Binding the protein component of ribonuclease P with a small helical binder

The surface that the binder covers on its target is built mostly from helices, with a short loop stretch beside them. It is a mixed surface: lysines give it positive charge, a few aspartates and glutamates give it negative charge, and between them lie greasy patches of aromatic rings, leucine and valine. The target is the ribonuclease P protein component from an Acidobacteriota bacterium, the protein partner of an RNA enzyme that trims transfer RNA precursors. The binder is a minibinder, a small protein made of helices.

Structures and outcomes alike are computed by a model, not measured, so whether any of these designs really binds is unknown.

Target sequence: MKPQKLRNSKQFRRVYDHGKRFHAPYFSIFFLSNEEAVQRIGITVTRKIGSAVVRNRCKRRLREIIKQYFPAVTGDCEWEKIGLDMVINVRSSFIDSSFDELKKSFSKVVDRYYLSVFDEQQKKAVNEECE

Starting binder sequence: NEDDEELDAELKELLEKSVERLGKKLGLSDEEKAEKRKAALENPGVQEAMEKIAEARRKGEFTAFVSYVKAMMEIVEEIVRAQ

Predicted structure:
């Protein structure tokens, strides 16, 4: 499964306004569930990170991390069924960090988000069983 | 290592929240919930699932990560519901 790109400022604004923010050393990630069972990702690198060359390198490295973490799907899985819009804000510490460190940090944030979604789904299931 | 320890703590927290919620719904006392929590944490199936979850994280295999989290939590629920 390969995530789509967030395409316009309205989509970015909705995620910033309504999403949950998760902090990490090299970036922060906003997650917003959607009802479309698709995964969309936007990347922001502000001008204070550096020159256009530096910012484009950050984007390229982050896209590679995303590609490696979301490999082509070989069958149905729970991740494909999760509707998710994601915005990743790069921090300056990203610039000189190793690819392996960035990839590990990214996977930890995404895994932590999944655990929080699973927890919330279990909470709802228990409440509905009672009601 | 430290990453595995952090994940282990996150999984234990998830387990403990599940025992608390389901135990409260089933009318378990605080002592009964504590017994169920201990039984779940000591359960060989839960321990094996936690190892598989950590392995999936290290390999970057998100699909396996999700599957083993679900498997672990199914065992936890069975333990809590058991008489």
């Amino acid at each position: 499964m390969k995530p789509q790109k967030l395409r316009n400022s309205k989509q970015f604004r909705r995620v910033y306004d309504h999403g949950k923010r998760f902090h990490a050393p090299y970036f922060s990630i906003f997650f917003l569930s959607n009802e479309e069972a698709v995964q969309r990702i936007g990347i922001t690198v502000t001008r204070k990170i550096g020159s256009a060359v530096v910012r484009n390198r950050c984007k390229r490295r982050l896209r590679e991390i995303i590609k490696q973490y979301f490999p082509a799907v070989t069958g149905d899985c729970e991740w494909e069924k999760i509707g998710l819009d994601m915005v990743i804000n790069v921090r300056s510490s990203f610039i000189d960090s190793s690819f392996d460190e960035l990839k590990k940090s990214f996977s930890k944030v995404v895994d932590r988000y999944y655990l929080s979604v699973f927890d919330e789904q279990q909470k709802k299931a228990v409440n509905e069983e009672c009601e | 290592n430290e990453d595995d320890e952090e994940l282990d703590a996150e999984l234990k927290e998830l387990l403990e929240k599940s025992v608390e919620r389901l135990g409260k719904k089933l009318g378990l006392s605080d002592e009964e919930k504590a017994e169920k929590r201990k039984a779940a944490l000591e359960n060989p199936g839960v321990q094996e699932a936690m190892e598989k979850i950590a392995e999936a994280r290290r390999k970057g295999e998100f699909t396996a990560f999700v599957s083993y989290v679900k498997a672990m939590m199914e065992i936890v629920e069975e333990i809590v519901r058991a008489q």

In the starting model, the binder's first and fourth helices make most of the contacts, and its third helix adds an arginine, Arg57. Each trial changes the working design, meaning the best design so far, and is compared with it.

Trial 1. Predict the consequence for target engagement of three replacements made together: serine in place of Lys25 on the first helix, aspartate in place of Glu61 in the loop before the fourth helix, and leucine in place of Met73 on the fourth helix.

Prediction: Probably stronger engagement, by a plain margin. Lys25 pairs with the target's Glu129, hydrogen-bonds to the backbone of Val126 and also touches Cys130; Ser25 keeps only a faint touch on Val126. Position 61 has no steady contact before or after, and Leu73 rests on the target's Phe118 as Met73 did. The contacts don't explain the gain, and the three replacements can't be separated. All three are carried forward.

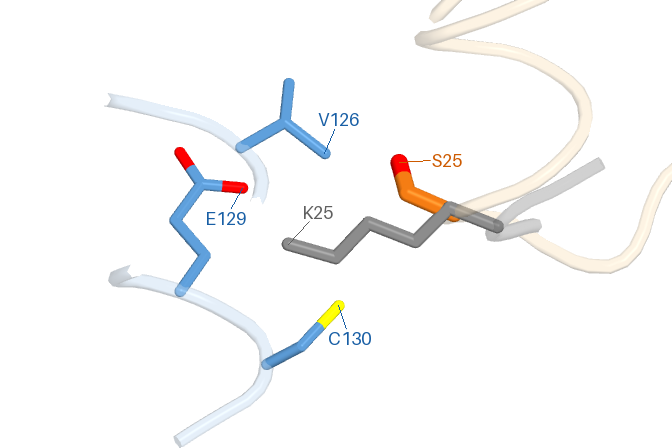
Serine in place of the binder's Lys25, with the target's Val126, Glu129 and Cys130; the old side chain is gray, the new one orange and the target's residues blue. Each close-up shows one of several predicted models, with close polar atoms joined by dashes; the text counts only contacts that most of the models share.

Trial 2. Claim: the working design becomes a better binder with arginine in place of Glu6 and glutamate in place of Leu22, both on the first helix, and phenylalanine in place of Lys70 on the fourth. Agree or disagree?

Prediction: Disagree; it binds far worse. In the working design, Glu6 pairs with the target's Lys108, Leu22 lies on Gln122, and Lys70 pairs with Glu78 while touching Phe118. The variant gives no pose reliable enough to read new contacts from. One likely factor is charge, since Arg6 would bring a positive group towards a lysine. The working design stays as it was.

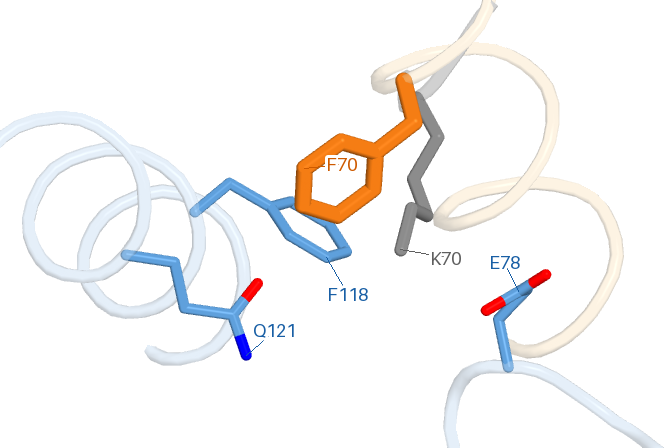
Phenylalanine in place of the binder's Lys70, laid onto the earlier design's pose, with the target's Glu78, Phe118 and Gln121.

Trial 3. Is it correct to say that the working design is outperformed by a variant with alanine in place of Ser18 on the first helix, lysine in place of Arg57 on the third and tyrosine in place of Phe65 on the fourth?

Prediction: Incorrect; the variant falls far behind. Ala18 still hydrogen-bonds to the target's Gln122, but through its backbone. Lys57 keeps the salt bridge to Asp111 and loses contact with Lys108. Tyr65 only grazes Asp111 and Leu115, where Phe65 sits firmly. The whole pose shifts, and Asp3 and Glu6 lose their salt bridges to Lys108. The weaker grip of several side chains at once probably matters, though no single replacement can be blamed. None is kept.

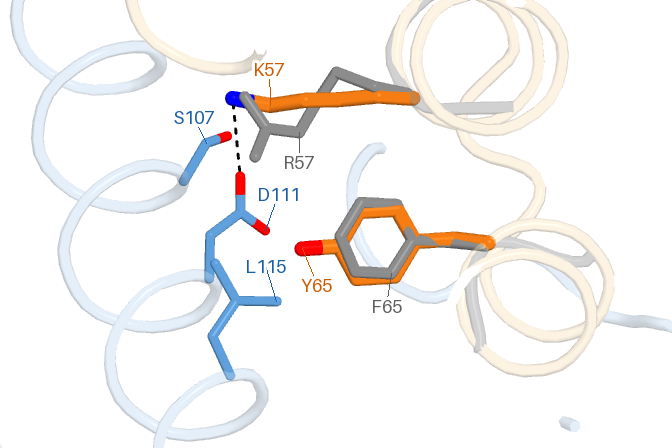
Lysine in place of the binder's Arg57 and tyrosine in place of Phe65, with the old binder laid onto the new pose, beside the target's Ser107, Asp111 and Leu115.

Trial 4. Is binding to the target enhanced by glycine in place of Arg21, on the first helix?

Prediction: No, it is strongly diminished. Arg21 does several jobs: it pairs with the target's Asp119, hydrogen-bonds to Gln122, and lies against Gln122, Lys123 and Val126. With Gly21 the model finds no dependable pose. Glycine has no side chain to do any of these jobs, which is the likely reason, and here the replacement stands alone. Arg21 stays.

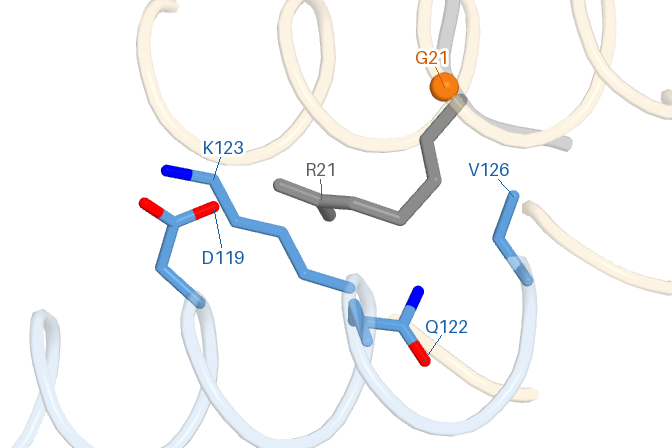
Glycine in place of the binder's Arg21, with the target's Asp119, Gln122, Lys123 and Val126.

Trial 5. Does isoleucine in place of Arg81, near the end of the fourth helix, reduce binding to the target?

Prediction: Yes, it reduces it, by a plain margin. Arg81 forms a salt bridge with the target's Glu129, while Ile81 has no steady contact with the target. Isoleucine carries no charge, so it cannot replace that pairing. Lys17 gains a salt bridge with Asp119, but this does not appear to make up the loss. Arg81 stays.

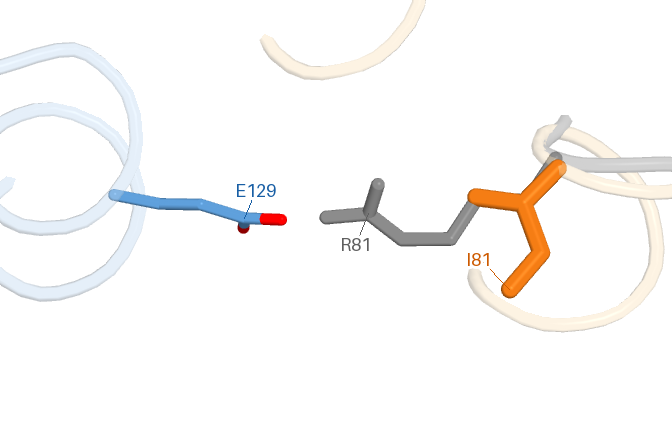
Isoleucine in place of the binder's Arg81, with the target's Glu129.

Trial 6. Predict the consequence for target engagement of lysine in place of Arg21 on the first helix, combined with leucine in place of Phe62 and asparagine in place of Phe65 on the fourth.

Prediction: Probably much weaker engagement. Phe62 lies among the target's Tyr69, Phe70, Trp79, Val110 and Tyr114, and Phe65 sits on Asp111 and Leu115. The variant has no trustworthy pose, so its own contacts can't be described. Two aromatic rings are lost at once, one of them to a polar side chain, which probably weakens the greasy contact. The shares of the three replacements remain unknown, and the working design is unchanged.

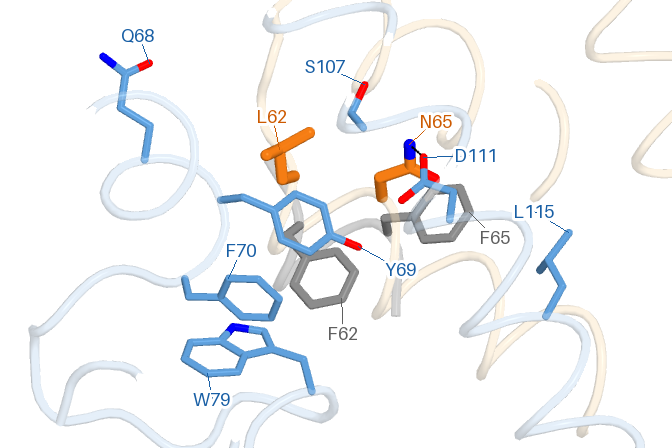
Leucine in place of the binder's Phe62 and asparagine in place of Phe65, with target residues including Tyr69, Phe70, Trp79, Asp111 and Leu115.

Trial 7. Claim: with tyrosine in place of Phe65 as its only replacement, the variant is a better binder than the working design. Agree or disagree?

Prediction: Disagree; it binds far worse. Phe65 rests on the target's Asp111 and Leu115, while Tyr65 makes only light contact with them and with Tyr114. Contacts elsewhere go too: Asp3 loses its salt bridge to Lys108, and Arg21 and Arg57 each lose some packing. Tyrosine is phenylalanine plus a polar hydroxyl, and that extra group may fit poorly here in this version of the design. Phe65 stays.

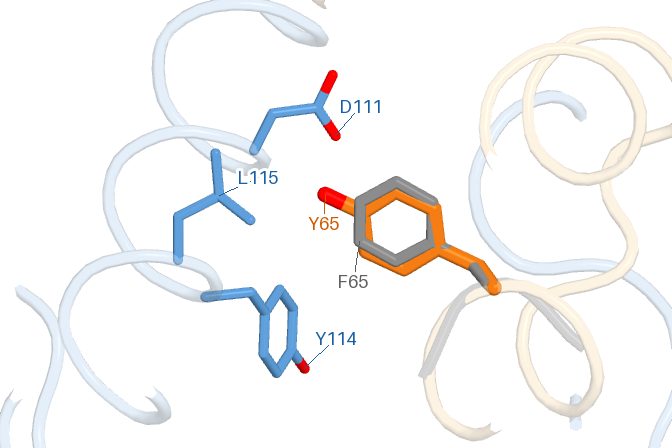
Tyrosine in place of the binder's Phe65, with the old binder laid onto the new pose, beside the target's Asp111, Tyr114 and Leu115.

Trial 8. Is it correct to say that arginine in place of Glu6 and glutamine in place of Leu22, both on the first helix, make a variant that outperforms the working design?

Prediction: Incorrect; it underperforms by a large margin. Glu6 pairs with the target's Lys108, whereas Arg6 ends up beside that same lysine with a matching positive charge. Gln22 touches Gln122 and Val126 only lightly. Glu2 gains a salt bridge with Lys104, and Arg57 gains contact with Tyr69, yet the prediction still falls. Repulsion between like charges is a plausible cause, though the change at position 22 may contribute. Neither replacement is kept.

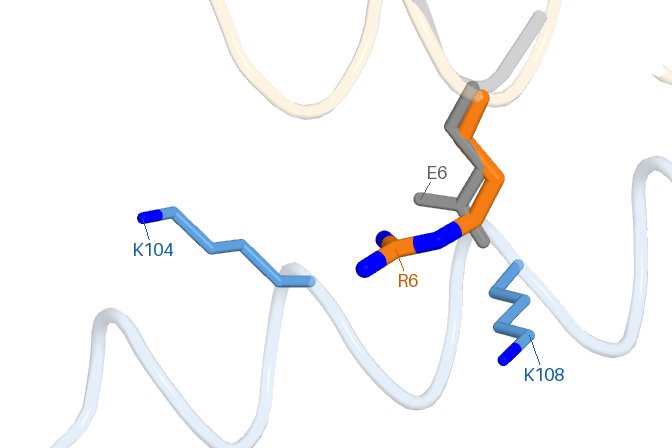
Arginine in place of the binder's Glu6, with the old binder laid onto the new pose, beside the target's Lys104 and Lys108.

Trial 9. Is binding to the target enhanced by tyrosine in place of Phe62 and isoleucine in place of Val66, both on the fourth helix?

Prediction: No, it is diminished, by a plain margin. Tyr62 keeps the target's Tyr69 and Phe70 and reaches Val73, but gives up Trp79, Val110 and Tyr114. Ile66 holds Trp79 and Phe118, gains Tyr114 and loses Glu78. The polar hydroxyl of Tyr62 may sit badly in such a greasy pocket, though the pair was not split. Both positions revert.

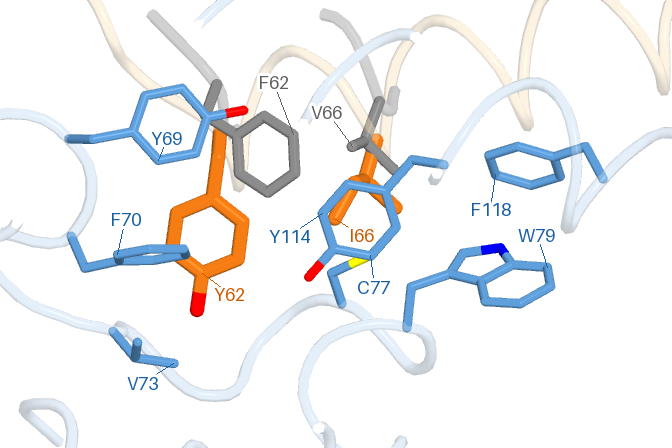
Tyrosine in place of the binder's Phe62 and isoleucine in place of Val66, with target residues including Tyr69, Phe70, Val73, Trp79, Tyr114 and Phe118.

Trial 10. Does alanine in place of Glu6 on the first helix, together with tyrosine in place of Lys70 on the fourth, reduce binding to the target?

Prediction: Yes, it reduces it plainly. Ala6 has no steady contact, so the salt bridge to the target's Lys108 is gone. Tyr70 still lies on Phe118 and gains a hydrogen bond to Gln121, but loses Glu78. The variant therefore gives up two charge pairings, a likely reason for the drop, although the two replacements can't be ranked. The working design stands.

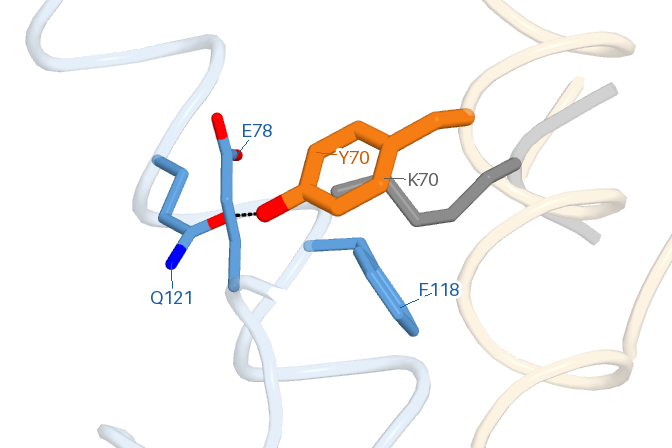
Tyrosine in place of the binder's Lys70, with the target's Glu78, Phe118 and Gln121.

Trial 11. Predict the consequence for target engagement of lysine in place of Arg21 on the first helix and methionine in place of Arg57 on the third.

Prediction: Probably much weaker engagement. Arg21 holds the target's Asp119 and Gln122, and Arg57 pairs with Asp111 while lying against Lys108. The variant yields no pose firm enough to interpret. Methionine is uncharged and cannot pair with Asp111, which may account for part of the loss. Both arginines stay.

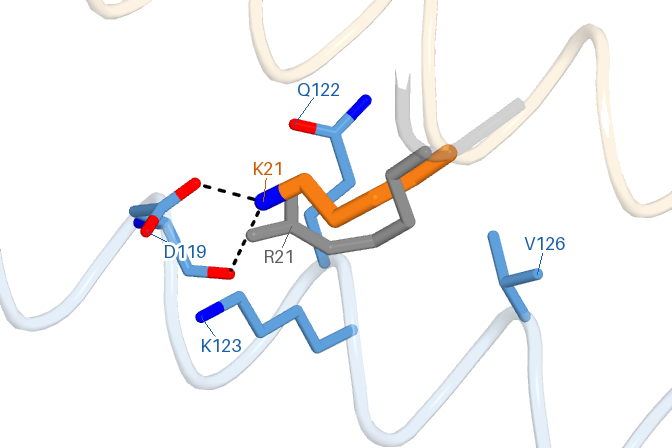
Lysine in place of the binder's Arg21, with the target's Asp119, Gln122, Lys123 and Val126.

Trial 12. Claim: methionine in place of Leu11 on the first helix, with isoleucine in place of both Phe62 and Val66 on the fourth, gives a better binder than the working design. Agree or disagree?

Prediction: Disagree; it's about equal. Met11 stays on the target's Leu115. Ile62 keeps Tyr69, Trp79 and Tyr114 but loses Phe70 and Val110. Ile66 keeps Phe118, gains Tyr114, and loses Glu78 and Trp79. All three new side chains are greasy like the old ones, which may be why the balance holds. With no gain, none is carried forward.

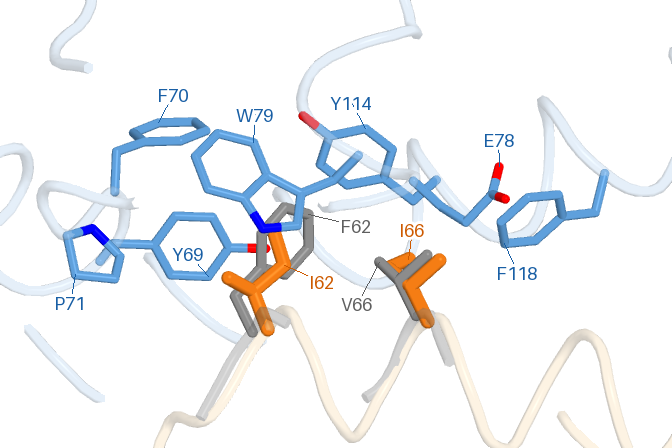
Isoleucine in place of the binder's Phe62 and Val66, with target residues including Tyr69, Phe70, Glu78, Trp79, Tyr114 and Phe118.

Trial 13. Is it correct to say that arginine in place of Lys17 on the first helix and methionine in place of Gly60, in the loop before the fourth, make a variant that outperforms the working design?

Prediction: Correct; it outperforms the working design by a large margin. Lys17 only brushes the target's Asp119, while Arg17 lies against it and forms a salt bridge. Gly60 scarcely meets Tyr69, while Met60 covers Tyr69, Lys103, Lys104 and Ser107. Both positions gain contact, a likely source of the improvement, but their shares can't be told apart. Both replacements are carried forward.

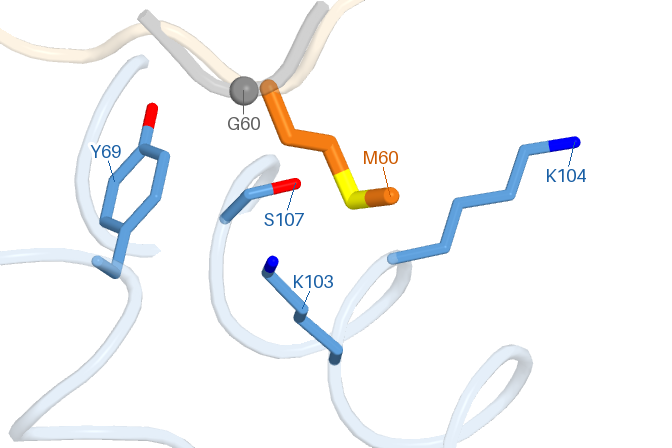
Methionine in place of the binder's Gly60, with the target's Tyr69, Lys103, Lys104 and Ser107.

Trial 14. Is binding to the target enhanced by phenylalanine in place of Met60, in the same loop?

Prediction: Yes, it is enhanced, by a plain margin. Phe60 keeps the target's Tyr69, Lys103 and Ser107, adds Ile65 and Gln68, and lets go of Lys104. Some contacts elsewhere fade, including a salt bridge from Asp3 to Lys104. A broad aromatic ring probably suits this spot, and as the only replacement it can take the credit. Phe60 joins the working design.

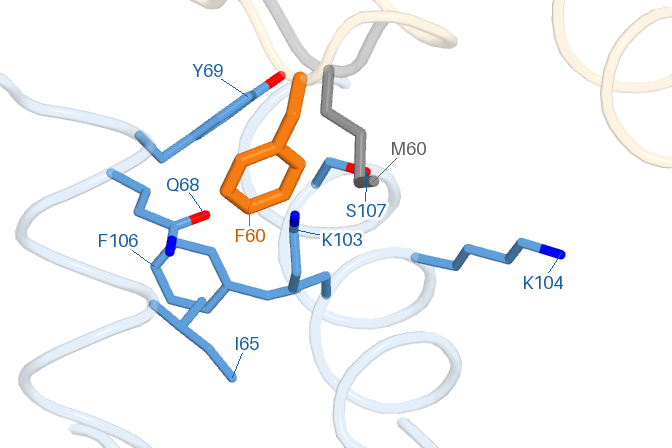
Phenylalanine in place of the binder's Met60, with target residues including Ile65, Gln68, Tyr69, Lys103 and Ser107.

Trial 15. Does a set of three replacements, phenylalanine in place of Leu14 on the first helix with tyrosine in place of Phe65 and isoleucine in place of Lys70 on the fourth, reduce binding to the target?

Prediction: No, binding holds at about the same level. Phe14 touches the target's Leu115 and Phe118 as well as Asp119, where Leu14 touches Asp119 alone. Tyr65 keeps Asp111 but loses Leu115, and Ile70 holds the same two neighbors as Lys70, Glu78 and Phe118. The larger Phe14 may offset a cost at position 65, but the trial can't show this. The working design is kept.

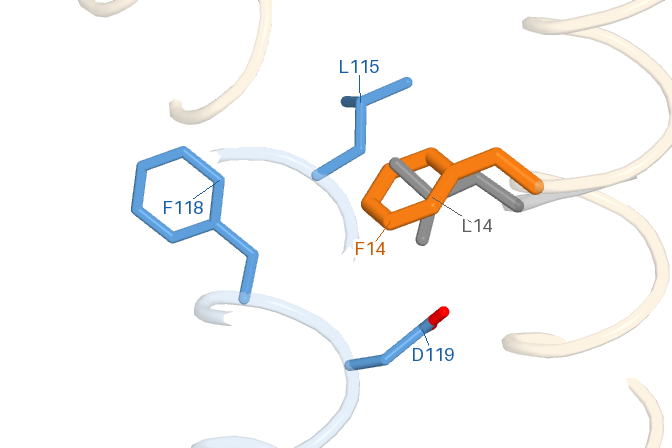
Phenylalanine in place of the binder's Leu14, with the target's Leu115, Phe118 and Asp119.

Trial 16. Predict the consequence for target engagement of aspartate in place of Ser18 and tyrosine in place of Arg21, both on the first helix, along with glycine in place of Phe60 in the loop.

Prediction: Probably much weaker engagement. Asp18 touches the target's Gln122 but loses the hydrogen bond that Ser18 makes. Tyr21 still meets Asp119, Gln122, Lys123 and Val126, now with a hydrogen bond to Asp119 in place of a salt bridge. Gly60 barely reaches Tyr69, so nearly all of Phe60's contact disappears. That lost bulk is a likely contributor, but the three replacements were not separated. None is kept.

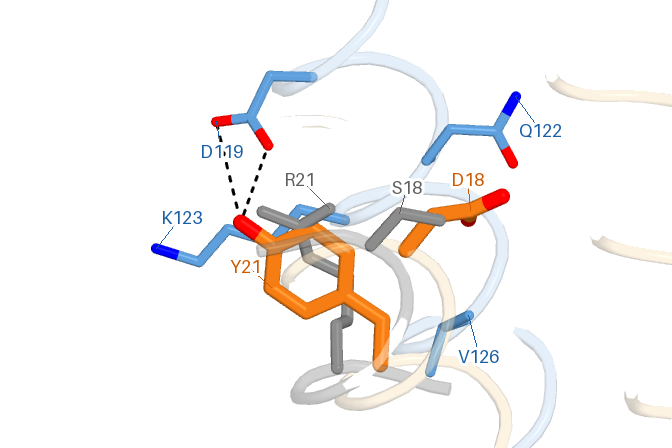
Tyrosine in place of the binder's Arg21 and aspartate in place of Ser18, with the target's Asp119, Gln122, Lys123 and Val126.

The best design overall is therefore the one reached in trial 14. It carries Arg17, Ser25, Phe60, Asp61 and Leu73, and it is predicted to bind far better than the starting design.

Final binder sequence: NEDDEELDAELKELLERSVERLGKSLGLSDEEKAEKRKAALENPGVQEAMEKIAEARRKFDFTAFVSYVKAMLEIVEEIVRAQ

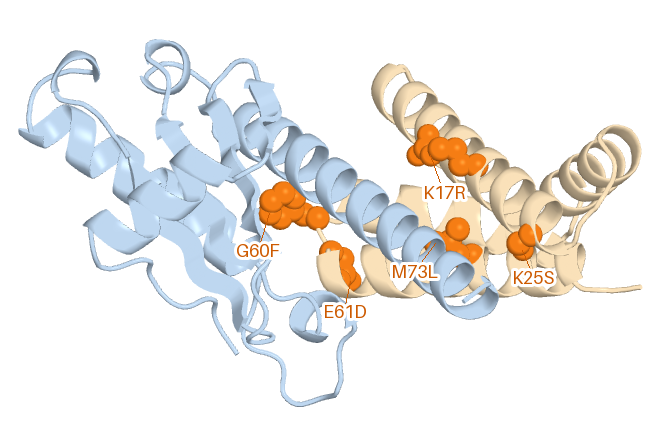
The whole final complex, with the target in pale blue, the binder in pale orange, and the side chains that differ from the start as orange spheres.

What does this target want from a binder? The predictions favor a large greasy side chain at position 60, over the target's Tyr69, Lys103 and Ser107. Phenylalanine beats methionine there in a direct comparison, and glycine leaves the spot nearly empty.

On the first helix, they favor arginine at position 21, facing Asp119 and Gln122. Glycine alone costs a great deal, and lysine and tyrosine appear only in combinations that do badly. Arginine at 17 also reaches Asp119, though its benefit was never separated from that of Met60. Glutamate at 6 suits Lys108: arginine there comes with large losses and alanine with a plain one, always alongside another replacement.

On the fourth helix, position 62 wants a greasy side chain among Tyr69, Trp79 and Tyr114. Phenylalanine is the safe choice, isoleucine is tolerated in one combination, and tyrosine and leucine sit in losing ones. Phenylalanine is also safest at 65, since tyrosine alone is costly in an earlier working design, though it is tolerated in a later combination. Arginine at 81 is worth keeping for Glu129, and arginine at 57 looks useful for Asp111, though it was never tested alone.

The things to avoid are positive charge beside Lys108, the loss of arginines that face the target's acidic residues, and an empty position 60. Counting contacts is not enough, however: the first trial gives up several at position 25 and is still predicted to improve.